# Minibinder designs against a bacterial helix-turn-helix domain-containing protein

Target sequence: MAVPKVVFTLKEVAEYLNVHPDTIRRYVKRGELPAFKIGTDWRFNKESIDRWRKAQEERCHRALRSGRRLPKAESQKPKRRPTSG

Starting binder: HEEDEELSPAERRRRIKAQLSFALQMIQQLLDADLEQFREFMSGFREYVRENGLHQFDGLINEVESALRRGASREELRRLFRRLKRAIDAWIAQ

All structures and binding effects described here are computational predictions, not measurements.

## Design 1: E3A + F22R + M26W + A33E

This set of binder mutations is predicted to destabilize the complex severely, leaving no reliable binding mode. In the starting binder, helix 1 lays F22 against target P34, A35, F36 and N45, and M26 against target V7, F36, R43, F44 and N45. A charge at 22 and a bulky ring at 26 plausibly disrupt this largely nonpolar fit. A33E also puts a charge beside target V6, while E3 has no lasting contact to lose.

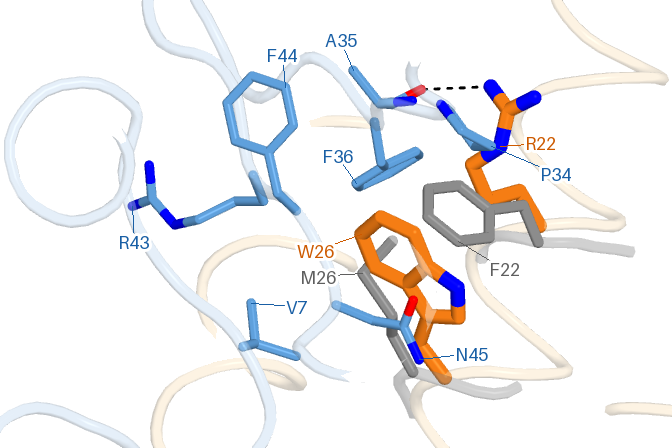
M26W and F22R near target V7, P34, F36 and N45, with old side chains gray, new ones orange and target residues blue. These views use one predicted model apiece and draw its polar contacts as dashes; the description keeps to bonds found in a majority of the models.

## Design 2: F22M + Q25P + E40K + F41Y

The design ranks far lower than the start and cannot be placed confidently on the target. F22M removes an interface ring, and F41Y adds a hydroxyl where the binder meets target F36, I38 and R43. Proline at 25 may distort helix 1, and K40 may repel target R43. Their effects cannot be separated.

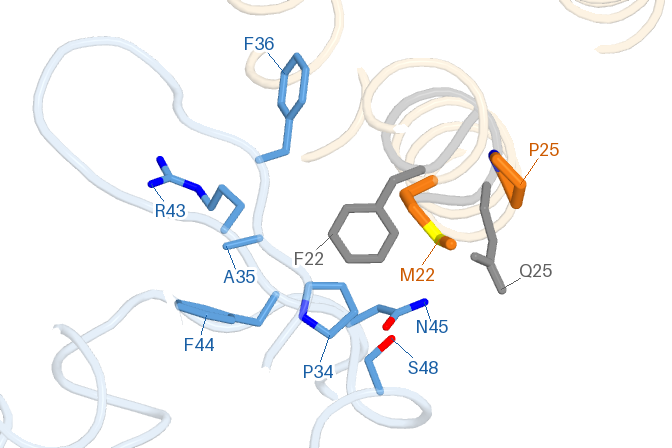
F22M and Q25P laid onto the earlier design's pose, near target P34, F36 and N45.

## Design 3: Q25V + Q29I + Q37S + E40D

These mutations bring a large predicted loss, with no dependable pose. Binder Q29 hydrogen-bonds to target N45 and E47, which an isoleucine side chain cannot do. The other three original residues only graze the target. Two new beta-branched residues in helix 1 may also make that helix less stable.

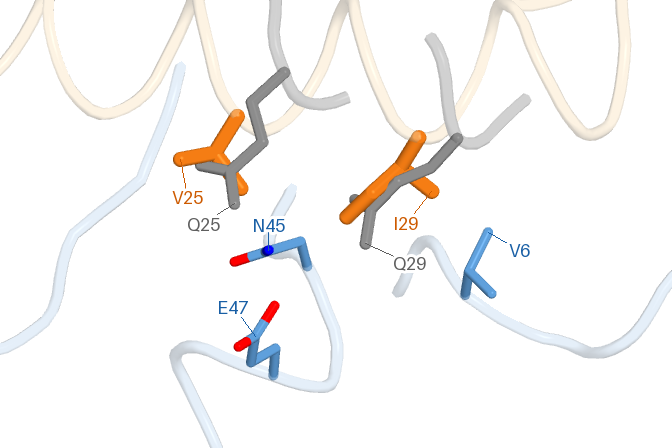
Q29I and Q25V beside target V6, N45 and E47.

## Design 4: A23P

A23P is predicted to be deleterious. Proline still touches target F36, as alanine does, but binder Q29 loses its hydrogen bond to target N45 and binder D34 leaves target V3. Proline lacks the backbone NH that a helix relies on, so distortion of helix 1 is a likely cause.

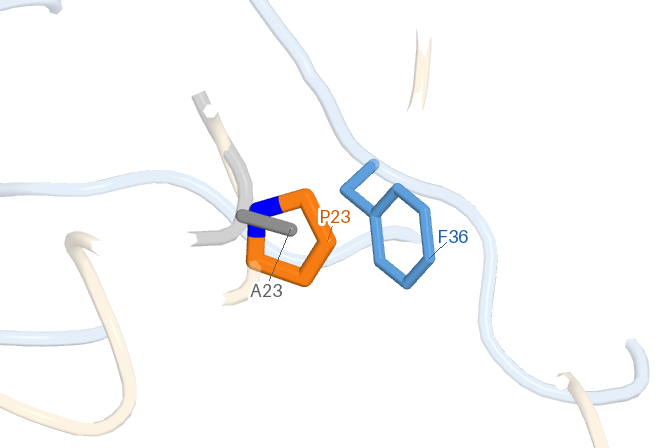
A23P next to target F36.

## Design 5: Y48K

The predicted effect is neutral. Lysine keeps the tyrosine's contact with target F36, presumably through its aliphatic stem, while binder D34 loses touch with target V3. Position 48 does not appear to need a ring, but the mutation offers no advantage and is not kept.

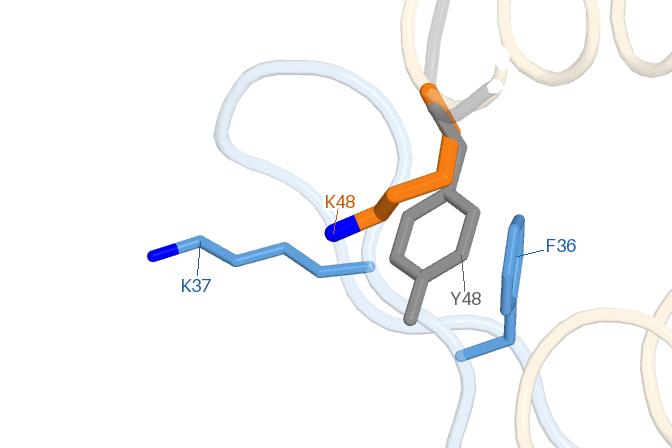
Y48K with target F36 and K37.

## Design 6: Q25N

The modelled interface is about as good as before, and Q25 stays. The shorter amide gives up a marginal contact with target N45, and binder Q29 loses its hydrogen bond to the same residue. Neither interaction seems essential here.

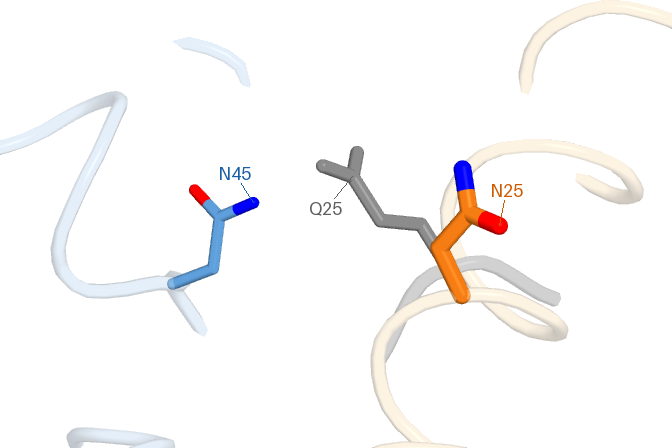
Q25N near target N45.

## Design 7: E3Q + Q29I + L30M + A33W

This combination ranks lower than the start. I29 trades the hydrogen bonds to target N45 and E47 for contact with target V6. M30 keeps target V7 but loses V6, W33 moves from target V6 to P4, and position 3 remains uninvolved. Binder M26 also loses target F36 and N45, and binder D34 loses target V3. Remodelling this end of helix 1 may loosen its central contacts.

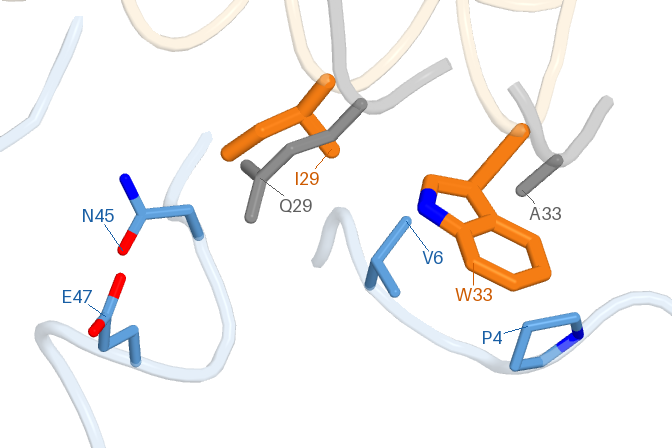
Q29I and A33W with target P4, V6, N45 and E47.

## Design 8: F41L

F41L is predicted to stabilize the complex, and this design becomes the current lead. On helix 2, leucine keeps the phenylalanine's contacts with target I38 and R43 but lets go of F36. Elsewhere, binder Q19 loses target F36, Q29 its hydrogen bond to target N45, and D34 target V3. The contacts do not explain the gain, though a smaller hydrophobic side chain may sit more easily against the target's strands.

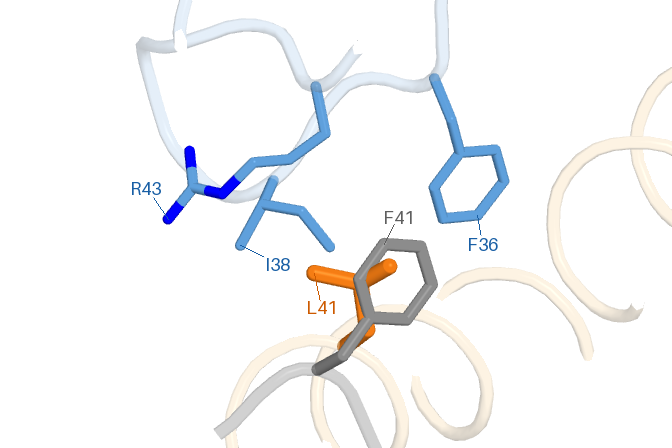
F41L against target F36, I38 and R43.

## Design 9: H55Y

The ranking is essentially unchanged from the current lead, which keeps H55. Neither histidine nor tyrosine at this helix 3 position makes a persistent contact with the target, consistent with the neutral prediction.

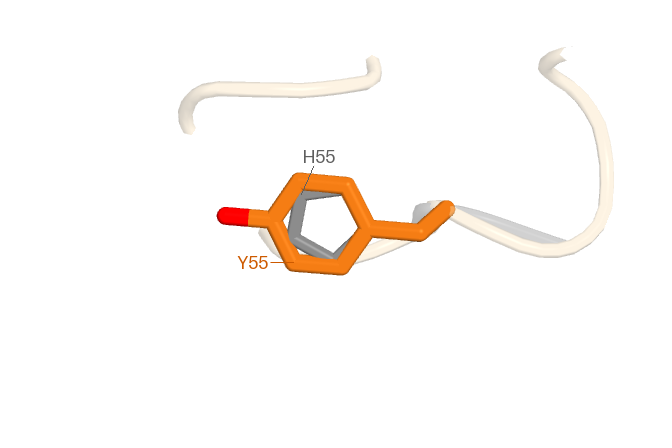
H55Y with the old binder laid onto the new pose and no target residue close enough to draw.

## Design 10: E2D + F22S + Q37E + E65Q

The modelled interface deteriorates sharply, and no trustworthy pose remains. Binder E2 and E65 have no stable target contacts, and Q37 only brushes target V7 and R43. F22S is therefore the likeliest cause, although it is not tested alone: serine is too small to cover the surface around target P34, A35, F36 and N45.

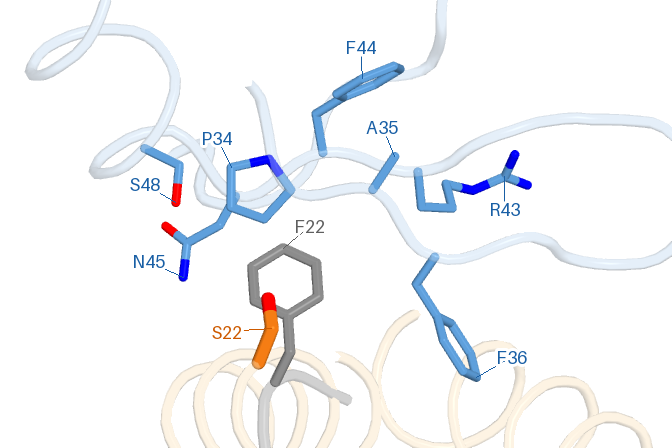
F22S near target P34, A35, F36 and N45.

## Design 11: Q19F + L30F + L41M + F45L

The result is a large predicted loss, with the binder's placement uncertain. Phenylalanine at 19 cannot make the glutamine's side-chain hydrogen bond to the backbone of target A35, and a ring at 30 may crowd target V6 and V7. L41M reshapes the residue facing target I38 and R43, and F45L alters one at the edge of target F36. No single mutation can be blamed.

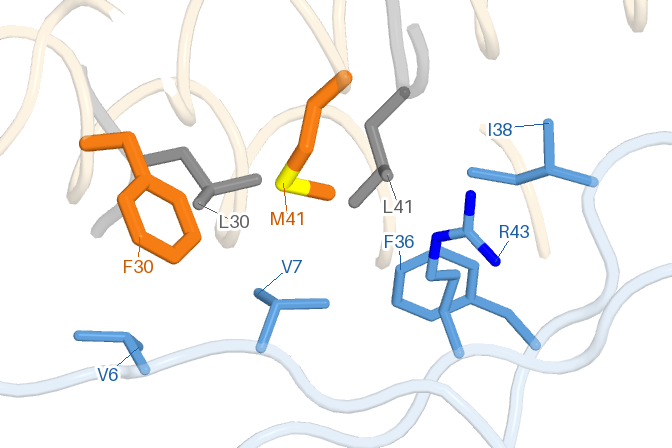
L41M and L30F with target V6, V7, F36, I38 and R43.

## Design 12: F22Y + I27M + E36R + S43G

Together these mutations are predicted to be beneficial, and all four pass into the current lead alongside L41. Y22 keeps the ring's contacts with target P34, A35 and N45, gives up F36, and reaches F44 and S48. It also hydrogen-bonds to the backbone of target P34 and N45, while binder Q19 and L41 regain target F36.

Positions 27, 36 and 43 of the binder make no sustained target contact before or after. Tyrosine is thus the most plausible source of the gain, since it adds polar anchoring to a nonpolar ring, but no design isolates it.

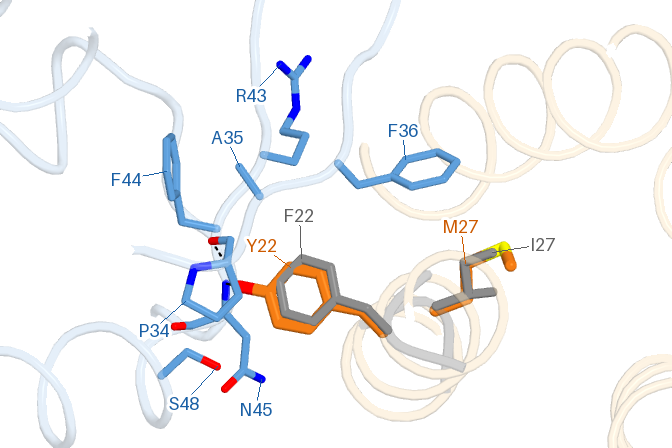
F22Y and I27M, shown with target P34, A35, F44, N45 and S48.

## Design 13: E2L + Q19E + M26E + L30W

This design ranks far below the current lead and has no credible pose. M26E puts a carboxylate in place of the methionine nestled among target V7, F36 and F44, where burying a charge is probably costly. Glutamate at 19 lacks the amide donor for the backbone of target A35, and W30 may be too large beside target V6 and V7. E2L lies in a loop, at a position without lasting contacts.

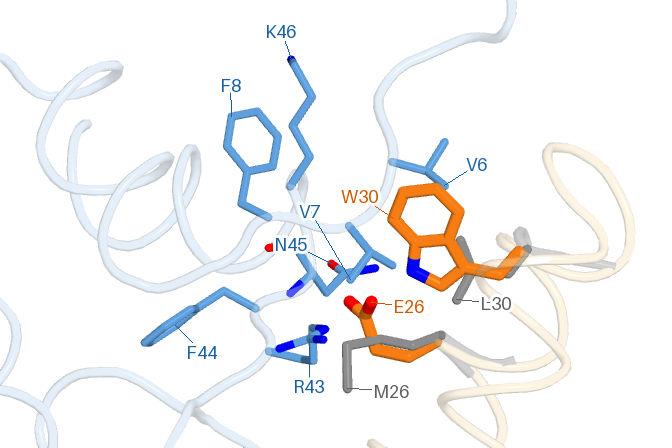
M26E and L30W laid onto the earlier design's pose, near target V6, V7, R43, F44 and N45.

## Design 14: L31V

L31V is predicted to be neutral and is not adopted. Although it follows the interface residue L30 in helix 1, position 31 engages the target with neither side chain, so a modest reduction in size appears tolerable.

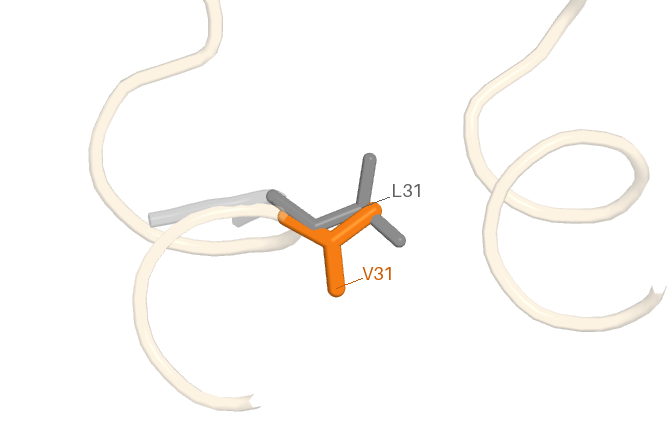
L31V, with no target residue near enough to be drawn.

## Design 15: A33V

There is no clear predicted gain or loss, and A33 remains. In the current lead, alanine only skims target V3, P4 and V6, and valine touches V3 and P4 just as lightly. The extra methyl groups apparently find no pocket along this stretch of the target.

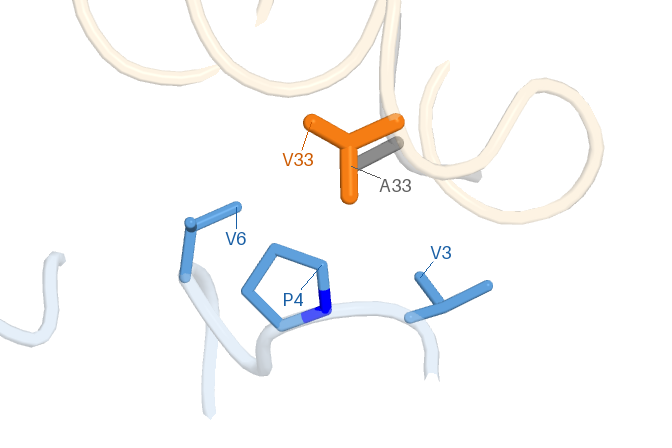
A33V beside target V3, P4 and V6.

## Design 16: Y22R + Q29E + E40L + F45L

These mutations are predicted to destabilize the complex strongly. R22 still touches target P34 and A35 but loses the tyrosine's backbone hydrogen bonds and its contacts with target F44, N45 and S48. E29 stays against target V6 without bonding to N45. L40 exchanges a salt bridge with target R43 for contact with I38, and position 45 remains peripheral to target F36.

Binder A33 gains contact with target V3 and binder Q37 a hydrogen bond to target R43, but these apparently cannot offset the combined losses.

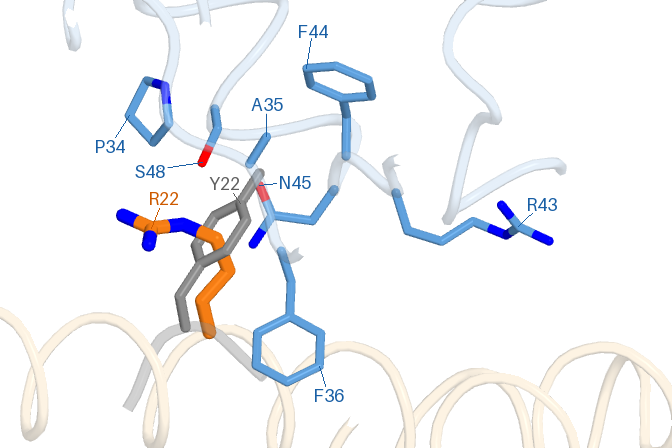
Y22R with target P34, A35, F44, N45 and S48.

## Design 17: Y22P + Q29T + D34F + G44A

The design ranks much lower, and the prediction settles on no convincing pose. Y22P removes the ring and its hydrogen bonds and puts proline inside helix 1, making it the main suspect. Threonine at 29 may be too short to reach target N45. G44A adds bulk close to target F36 and I38, while D34F changes a loop residue with no regular contact in the current lead.

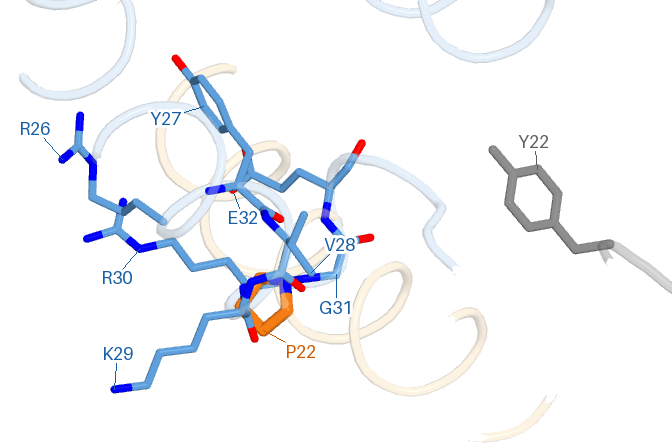
Y22P laid onto the earlier design's pose, with target R26 through E32 drawn.

## The best design

Design 12 is the best overall. It carries F22Y + I27M + E36R + F41L + S43G, ranks higher than the start, and has a confidently predicted interface.

Final binder: HEEDEELSPAERRRRIKAQLSYALQMMQQLLDADLRQFRELMGGFREYVRENGLHQFDGLINEVESALRRGASREELRRLFRRLKRAIDAWIAQ

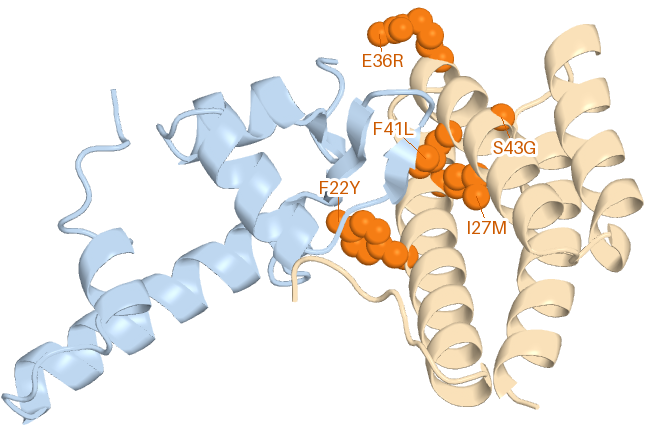
The final complex, with the target pale blue, the binder pale orange and side chains that differ from the start as orange spheres.

## What the target wants from a binder

The predictions favor a continuous helix 1 laid across target V7, F36 and F44 and the adjoining P34–A35 loop. Binder position 22 does best with an aromatic ring, with tyrosine adding hydrogen bonds to the target backbone. Every design with arginine, methionine, serine or proline there ranks far lower, though each has other mutations too.

Flexible, nonpolar M26 sits at the center, flanked by small A23 against target F36 and L30 against target V6 and V7. Polar groups line the edges: binder Q19 bonds to the backbone of target A35, Q29 to target N45, and Q25 to target E47, although asparagine at 25 is tolerated in the starting binder.

On helix 2, leucine is favored over phenylalanine at 41, facing target F36, I38 and R43, and this is the only predicted gain traced to a single mutation. Binder E40 complements it with a salt bridge to target R43. The tested single mutations at binder positions 31, 33, 48 and 55 make little predicted difference.

The predictions argue against proline in the binding face of helix 1. On the weaker evidence of combined mutations, they also disfavor a charge at 22 or 26, bulky rings at 26 or 30, and replacing the glutamines at 19 and 29.